# Side-chain swaps in a nanobody against a yeast glutaredoxin domain

The site on this Saccharomycetales glutaredoxin domain-containing protein mixes two kinds of chemistry. Loops carrying tryptophans, a cysteine and lysines lie beside helices rich in acidic residues. A binder has to cover nonpolar surface without stranding the neighboring charges, which lose water as the interface closes.

Target sequence: MSKEYIERAQGLINRHPYLMLSKSWCPDCHYTYEIWNQYNVKEKVHIIELDKFEDQNEADELEKAFTEIAGRKWVPTIFFNGKILGTEEDLKAWTKEGKLTEIFKDSNLIN

Starting nanobody (VHH): QVQLVETGGGLVQAGGSLRLSCAASGNLDDDTVLGWFRQAPGKQRELVAAINSKGRALYADSVKGRFTISRDNTKGSVYLQMNSLKPEDTAVYYCAAGSRSPDSANMRYWGRGTQVTVSS

Computed backbone of the complex, before any changes:
Amino acid sequence: MSKEYIERAQGLINRHPYLMLSKSWCPDCHYTYEIWNQYNVKEKVHIIELDKFEDQNEADELEKAFTEIAGRKWVPTIFFNGKILGTEEDLKAWTKEGKLTEIFKDSNLIN
Amino acid sequence: QVQLVETGGGLVQAGGSLRLSCAASGNLDDDTVLGWFRQAPGKQRELVAAINSKGRALYADSVKGRFTISRDNTKGSVYLQMNSLKPEDTAVYYCAAGSRSPDSANMRYWGRGTQVTVSS
């Protein structure tokens, strides 16, 4: 895994306040898209659909880099304000606990 | 190291039904997403439906309410129940498997395809 791709992935995480690593064929990623739509924030989230890259070798290397940074290979993986937030399982748990809106407010995703 | 074999295609009148089956062999991990794609002549291959190992399903808008994907994790099989078929559903249907593994961003394993033809 090249240092160039680690730097690129970290750059994406730092540059975008709300970043989501995704694959368009993944049902759990679409569950997450539904949450973005529910809160009217989909335009605020920079979504990287790895399967849609023209250069699939680039996509594969970038995914490896995100995996190294996150400590886990998974889609969806979500980063808020330069830090890992979690996955669809975390969103599901916070929804069940009634905490999701508070988390989004604390992260400035919503007012 | 996953082999996929589709069955159940054929010719059917509009308004009819077909059930596609796909037997997956080899090592499926807990991260494997199974799905159905289709390709009509001269068109790009498109996602029809996908399902994760816990049963969460995704459907293309064009098939919602008419098609149902299901899987049997003990048999390693995935199914597509296609109801209220239309001529525009005519295509080769492919079973596919994808992992969240970093070795590929796309569906890695594909079946040979099965023809579905819907006559008016």
């Amino acid at each position: 895994m090249s240092k160039e791709y680690i730097e690129r992935a970290q750059g994406l995480i730092n540059r975008h306040p709300y970043l989501m690593l995704s694959k368009s064929w993944c049902p759990d990623c679409h569950y997450t898209y539904e949450i973005w739509n529910q809160y009217n924030v989909k335009e605020k989230v920079h979504i990287i659909e790895l399967d849609k890259f023209e250069d699939q070798n680039e996509a594969d290397e970038l995914e490896k880099a995100f995996t190294e940074i996150a400590g886990r290979k998974w889609v969806p993986t979500i980063f808020f304000n330069g830090k890992i937030l979690g996955t669809e399982e975390d969103l599901k748990a916070w929804t069940k606990e009634g905490k999701l809106t508070e988390i989004f407010k604390d992260s400035n995703l919503i007012n | 190291q996953v082999q996929l074999v589709e069955t159940g295609g054929g010719l059917v009148q509009a308004g009819g039904s077909l059930r596609l089956s796909c037997a997956a062999s080899g090592n499926l991990d807990d991260d494997t997403v199974l799905g159905w794609f289709r390709q009509a002549p001269g068109k790009q291959r498109e996602l029809v439906a996908a399902i994760n190992s816990k049963g969460r399903a995704l459907y293309a808008d064009s098939v919602k309410g008419r098609f149902t994907i299901s899987r049997d994790n003990t048999k390693g099989s995935v199914y597509l129940q296609m109801n209220s078929l239309k001529p525009e559903d005519t295509a080769v249907y492919y079973c596919a498997a994808g992992s969240r593994s970093p070795d590929s961003a796309n569906m890695r394993y594909w079946g040979r395809g099965t023809q579905v033809t819907v006559s008016s």

The structures and binding outcomes that follow all come from computation, and none is a measurement. Numbering runs sequentially along each chain and follows no antibody scheme. Swaps are always in the binder, and each design is compared with the parent, the best design up to that point.

## Design 1: L58K+D103G

L58K+D103G is computed to be strongly unfavorable. In the parent, CDR2's L58 lies against target W25, P27 and H30, while CDR3's D103 only grazes target D60. The variant has no reliable pose. A charge on that largely nonpolar patch could be responsible, as could a loop loosened by glycine.

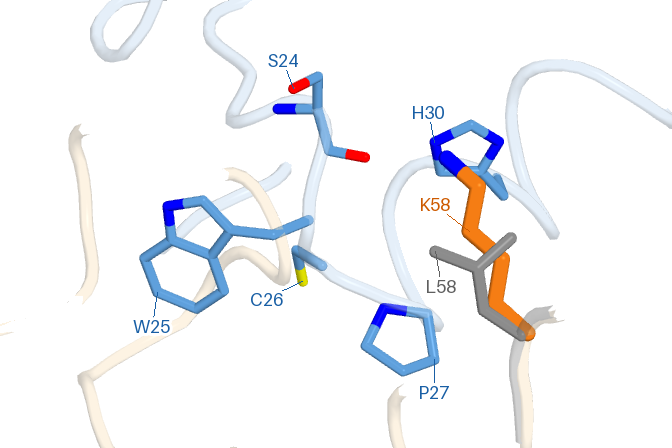
L58K laid onto the parent's pose near target W25, P27 and H30, with the old side chain gray, the new one orange and target residues blue. The close-ups each come from a single predicted structure, whose polar contacts are dashed; some don't hold up in repeat predictions, and the text doesn't count them.

## Design 2: V33F+S104D

V33F+S104D is expected to reduce affinity sharply, and the binding mode becomes uncertain. CDR1's V33 normally sits against target W25 and P27, and CDR3's S104 makes a backbone hydrogen bond to target K23. Phenylalanine may be too large, and aspartate may be repelled by nearby target D60.

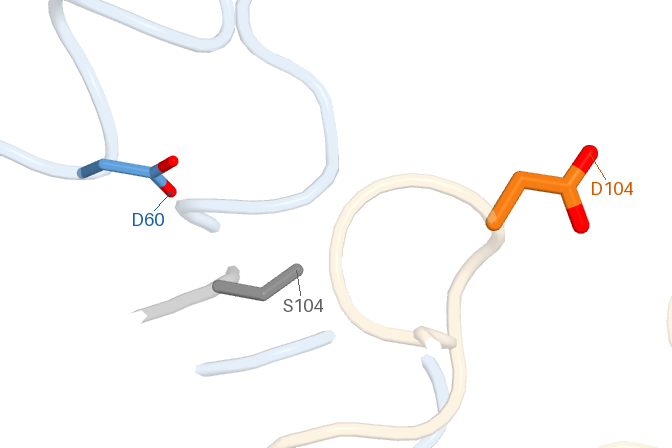
S104D laid onto the parent's pose, with target D60.

## Design 3: V33P+N106Q

V33P+N106Q is expected to hurt badly. Proline removes a backbone NH at the binder's contact with target W25 and P27. Glutamine lengthens a CDR3 side chain that hydrogen-bonds to the backbone of target D51. Without a dependable pose, neither swap can be singled out.

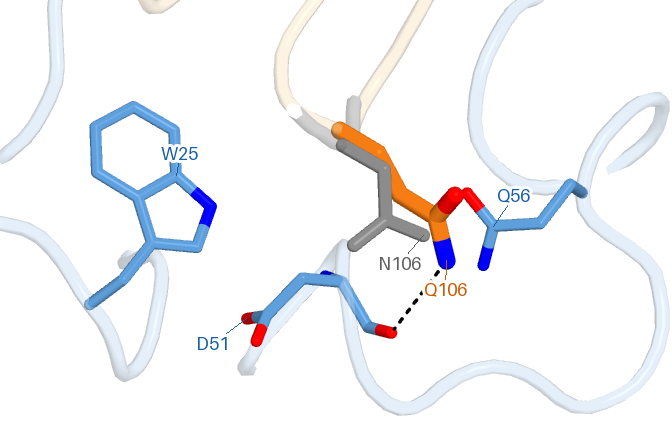
N106Q with target W25, D51 and Q56.

## Design 4: R100W

On its own, R100W is computed to be highly unfavorable and leaves no trustworthy pose. The CDR3 arginine lies along target W74 and V75 and forms a salt bridge with target D28. Tryptophan offers nonpolar surface, but probably matches neither the charge nor the slender shape that fits here.

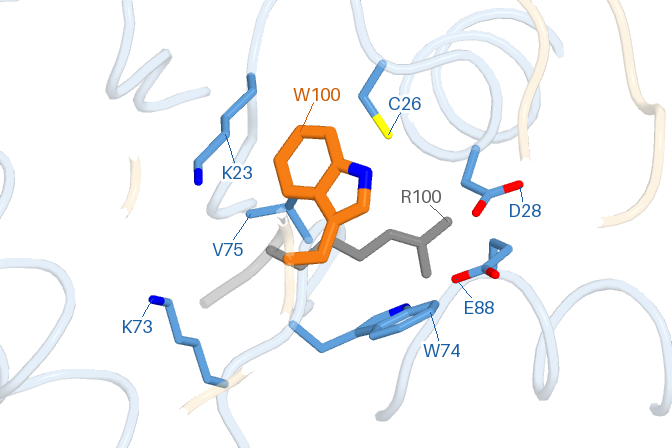
R100W among target D28, W74, V75 and E88.

## Design 5: S101Q

S101Q is expected to leave affinity about the same. The CDR3 serine only skims target K23, E63 and K73. The glutamine variant gains a backbone hydrogen bond to target K73, while binder N106 loses its bond to target D51, so the changes may cancel. The parent stays.

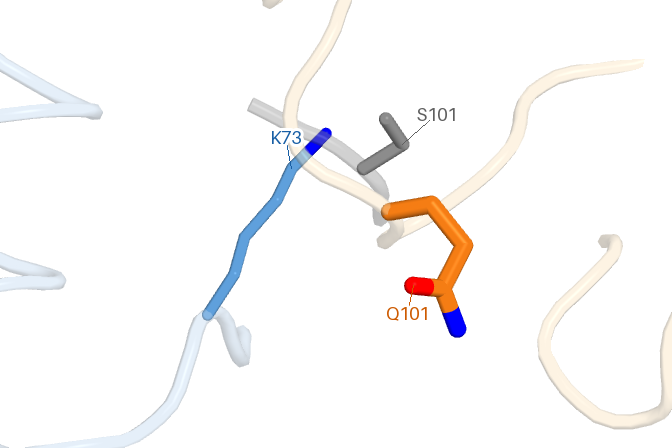
S101Q beside target K73.

## Design 6: D31S+P102W

D31S+P102W is expected to enhance affinity greatly, and this design becomes the parent. In CDR1, serine keeps the aspartate's contact with target W74. In CDR3, proline rested against target K64 and K73, whereas tryptophan merely brushes E63 and K73, so direct aromatic packing is an unlikely explanation.

Binder R100, however, gains packing against target D28 and a hydrogen bond to the backbone of target V75. Removing proline may let the loop seat better, or removing a charge beside W74 may ease desolvation. The swaps are not tested separately.

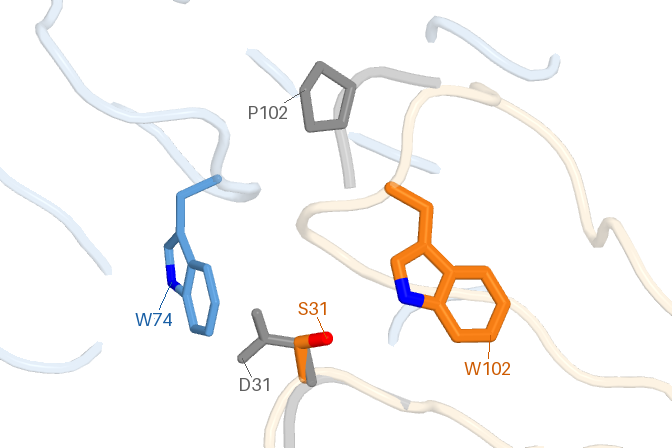
P102W and D31S with target W74, the old binder laid onto the new pose.

## Design 7: G98P

G98P is computed to be very unfavorable. Proline makes fuller contact with target W25 than the CDR3 glycine did, but binder R100 loses its contacts with target C26 and D28, including the salt bridge. The restricted backbone probably displaces the arginine, at a cost the new packing cannot repay.

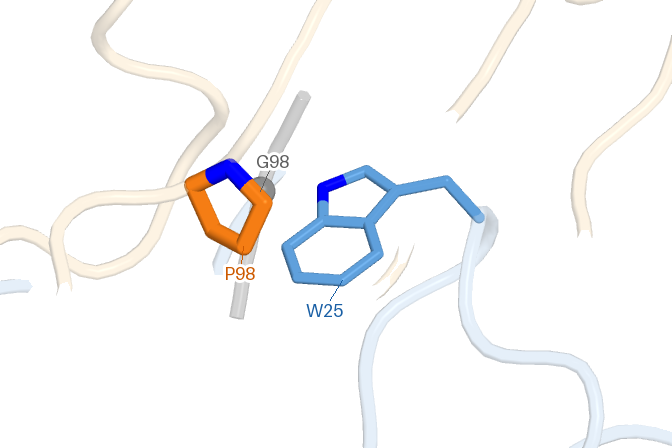
G98P next to target W25.

## Design 8: S99K

S99K is expected to hurt. The CDR3 serine's backbone hydrogen bond to target K23 gives way to glancing contact with K23 and W25, and binder N106 loses its bond to target D51. A long cationic side chain plausibly sits poorly beside a target lysine.

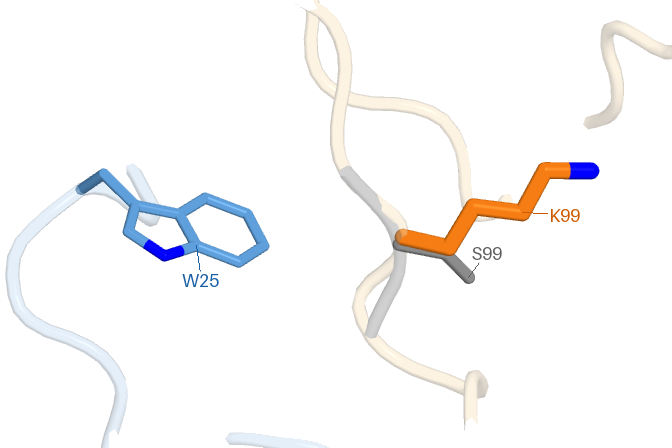
S99K near target W25.

## Design 9: N106P

N106P is computed to be favorable and joins the parent. The asparagine's hydrogen bond and packing at target D51 are replaced by proline's contact with target Q56. Binder A105 settles against target K23 and D51, and binder D103 trades a salt bridge for a backbone hydrogen bond to target K73. Backbone bonds from binder S104 and A105 to target K23 and D60 disappear. Proline may stabilize a loop shape that fits well enough to outweigh those polar losses.

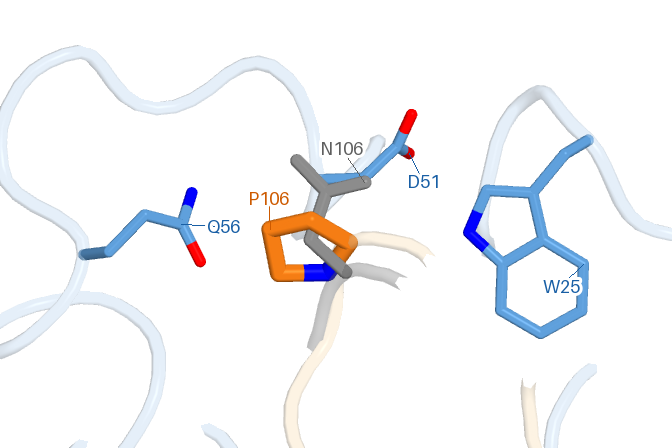
N106P with target W25, D51 and Q56.

## Design 10: R100S+A105K

R100S+A105K is expected to reduce affinity. The new lysine forms salt bridges with target D60 and E63. Serine keeps contact with target W74 and a backbone bond to V75, but surrenders the arginine's salt bridges to target D28 and E88. The new ion pairs apparently do not make up for what the arginine supplied.

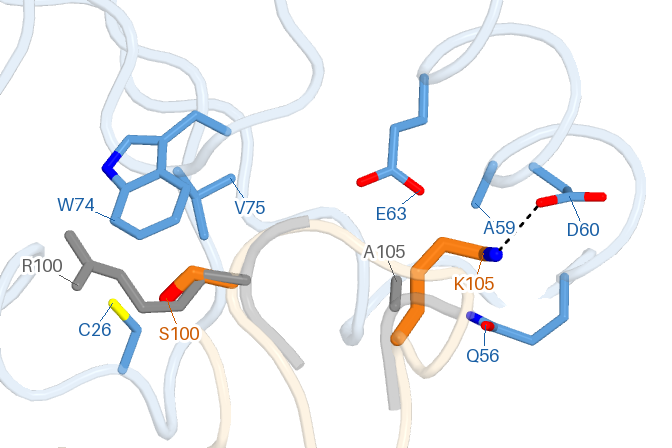
A105K and R100S with target D60, E63, W74 and V75.

## Design 11: V33S+R56K

V33S+R56K is expected to hurt severely, with no credible pose. Serine takes nonpolar surface away from target W25 and P27. Lysine keeps the charge of CDR2's R56 but lacks its flat guanidinium, and may not reproduce its packing against target P27 and Y31 or its salt bridge to D28.

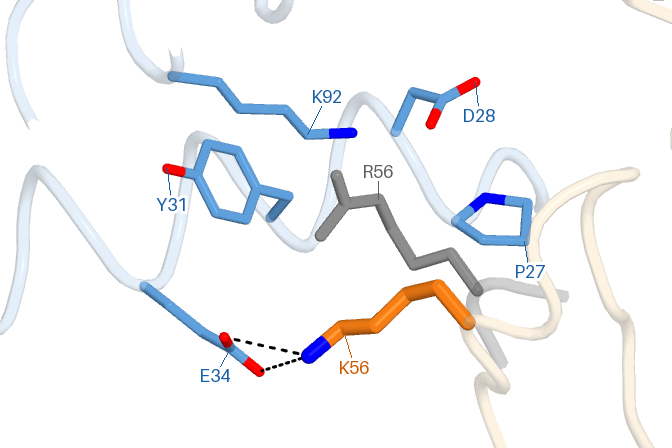
R56K with target P27, D28, Y31 and K92.

## Design 12: N52T+A105G

N52T+A105G is computed to be roughly neutral, and the parent is retained. In CDR2, threonine exchanges a hydrogen bond to target D28 for contact with P27. Glycine keeps the backbone bond to target W25 but loses alanine's packing against K23, L50 and D51. Binder K54 gains a salt bridge to target E89, so gains and losses may balance.

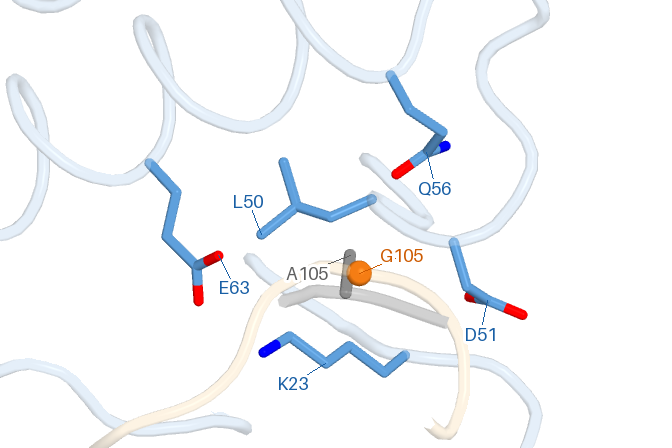
A105G with target K23, L50 and D51.

## Design 13: R100M+M107F

R100M+M107F is computed to be strongly unfavorable, and its placement is unresolved. Methionine mimics arginine's aliphatic stem but cannot pair with target D28 or E88. Phenylalanine puts a rigid ring where CDR3's flexible M107 meets target W25. Either could contribute.

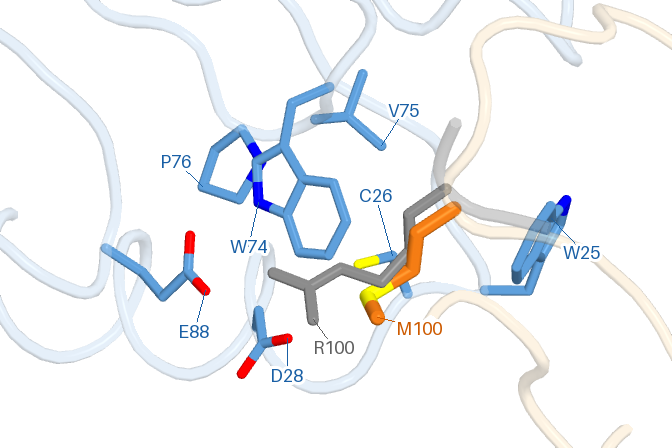
R100M among target C26, D28, W74, V75 and E88.

## Design 14: G98Y+A105N

G98Y+A105N is expected to reduce affinity steeply. Tyrosine reaches target W25, but asparagine loses the alanine's packing and backbone bond and only grazes target D60. Contacts from binder R100, S101 and P106 to target C26, W74 and Q56, respectively, also vanish. As with G98P, filling the space beside W25 may disturb the rest of CDR3.

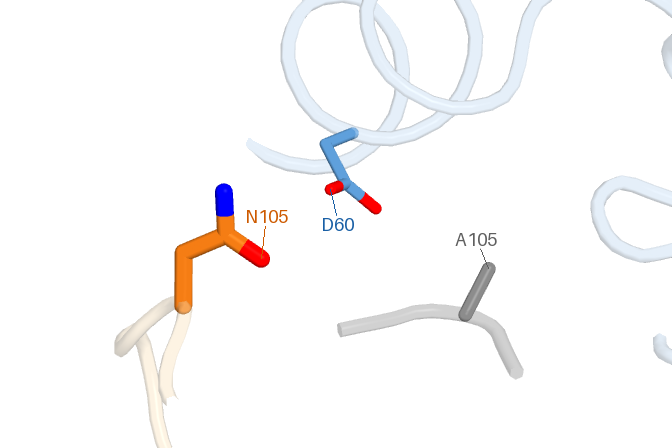
A105N near target D60, the old binder laid onto the new pose.

## Design 15: R100S+S101R

R100S+S101R, which shifts the arginine along by one position, is expected to hurt. Serine is left with only light contacts. R101 touches target W74, as S101 does in the parent, but takes over neither salt bridge to target D28 or E88. The charge seems to need precise placement.

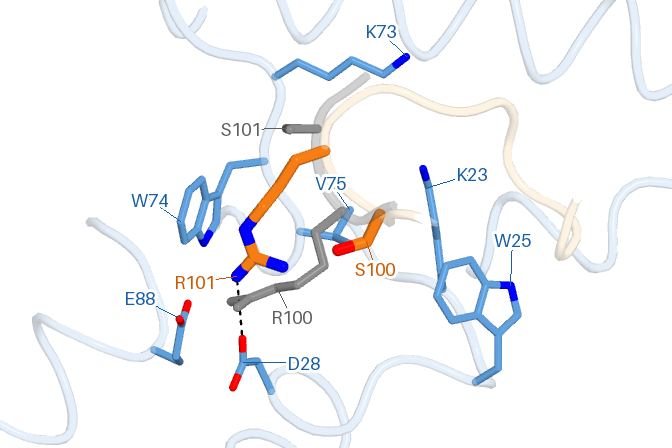
R100S and S101R with target D28, W74, V75 and E88.

## Design 16: R56W+M107Y

R56W+M107Y is computed to be highly unfavorable and yields no reliable pose. Tryptophan cannot preserve the arginine's salt bridge to target D28, and tyrosine may crowd target W25 where methionine fits. Their separate effects are unknown.

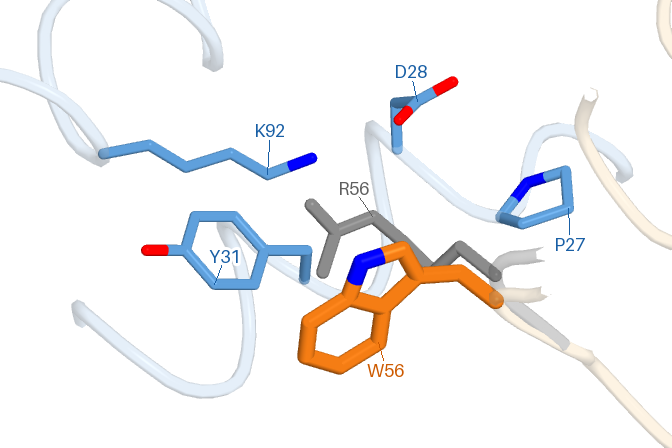
R56W with target P27, D28, Y31 and K92.

## Design 17: N52T+S104R

N52T+S104R is expected to enhance affinity, and both swaps pass into the parent. Binder S104 hardly met target K23, whereas arginine hydrogen-bonds to target N57 and lies against D60, forming a salt bridge. Threonine again trades the bond to target D28 for contact with P27. Binder K54 pairs with target E89, and binder R56 no longer sits close to the like charge of target K92.

Since N52T also appears in a neutral design, the arginine is the likelier contributor, though no variant isolates it.

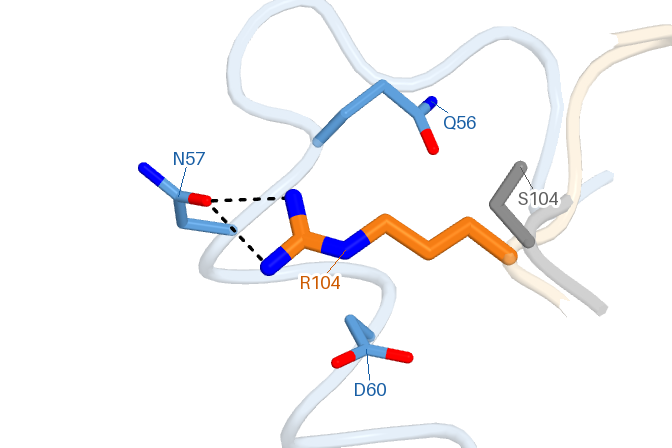
S104R with target Q56, N57 and D60.

## Design 18: I51Y

I51Y is computed to be strongly unfavorable, with no dependable pose. The CDR2 isoleucine makes only slight contact with target P27, so lost contacts do not explain the result. This position usually faces into a nanobody's own fold, and tyrosine may distort the loop that presents binder T52 and R56.

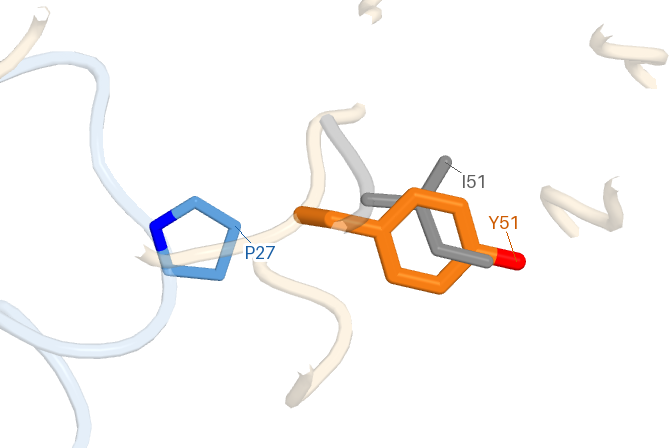
I51Y laid onto the parent's pose, with target P27.

## Design 19: V33I+T52V

V33I+T52V is expected to reduce affinity. Isoleucine keeps valine's contacts with target W25 and P27 and adds C26, while V52 rests against P27 as threonine did. Binder R100 gains a salt bridge to target E88 but loses its packing on W25, and binder R56 again lies near the like charge of target K92. The extra bulk may nudge the arginines, or threonine's hydroxyl may be missed.

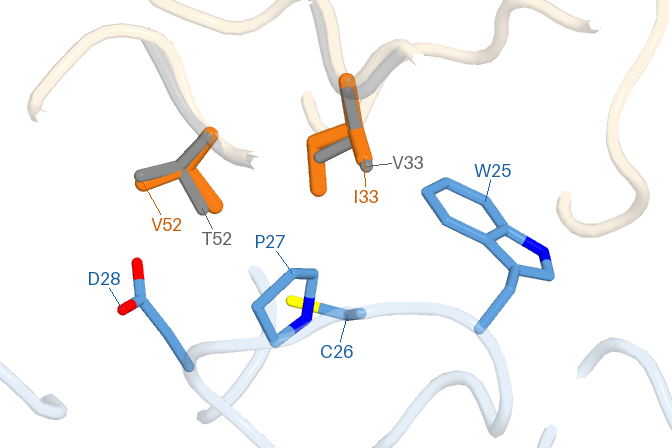
V33I and T52V with target W25, C26, P27 and D28.

## The resulting nanobody

The best design overall is design 17, carrying D31S+N52T+P102W+S104R+N106P. It is expected to enhance affinity greatly over the start, and its interface is modelled with confidence.

Final sequence: QVQLVETGGGLVQAGGSLRLSCAASGNLDDSTVLGWFRQAPGKQRELVAAITSKGRALYADSVKGRFTISRDNTKGSVYLQMNSLKPEDTAVYYCAAGSRSWDRAPMRYWGRGTQVTVSS

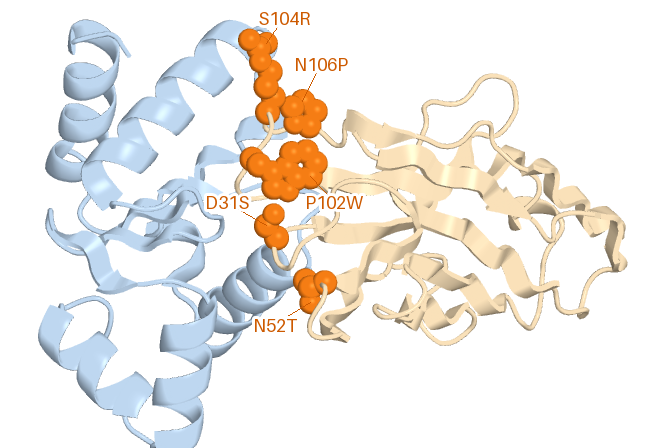
The whole final complex, with the target pale blue, the binder pale orange and the side chains that differ from the start as orange spheres.

## What this target wants

The predictions favor a close, mostly nonpolar fit around target W25 and P27, supplied by binder V33, A50, T52, L58 and M107. Two binder arginines meet target D28: R56 lies across P27 and Y31, and R100 runs along W25, C26, W74 and V75. Every design that replaces either is expected to hurt, although only R100W tests such a swap alone.

At the edges, the predictions favor binder K54 and R104 opposite target E89 and D60. In CDR3, they favor glycine at 98, serine at 99, a small residue at 105 and proline at 106. Binder S31 and W102 are favored as a pair.

The swaps to avoid are those that add bulk at binder positions 51 and 98, put lysine at 99 or move the arginine from 100. Paired swaps also suggest caution about aromatics at 33 and 107 and charge at 58. Here a new contact appears worthwhile only when the surrounding loops keep their fit.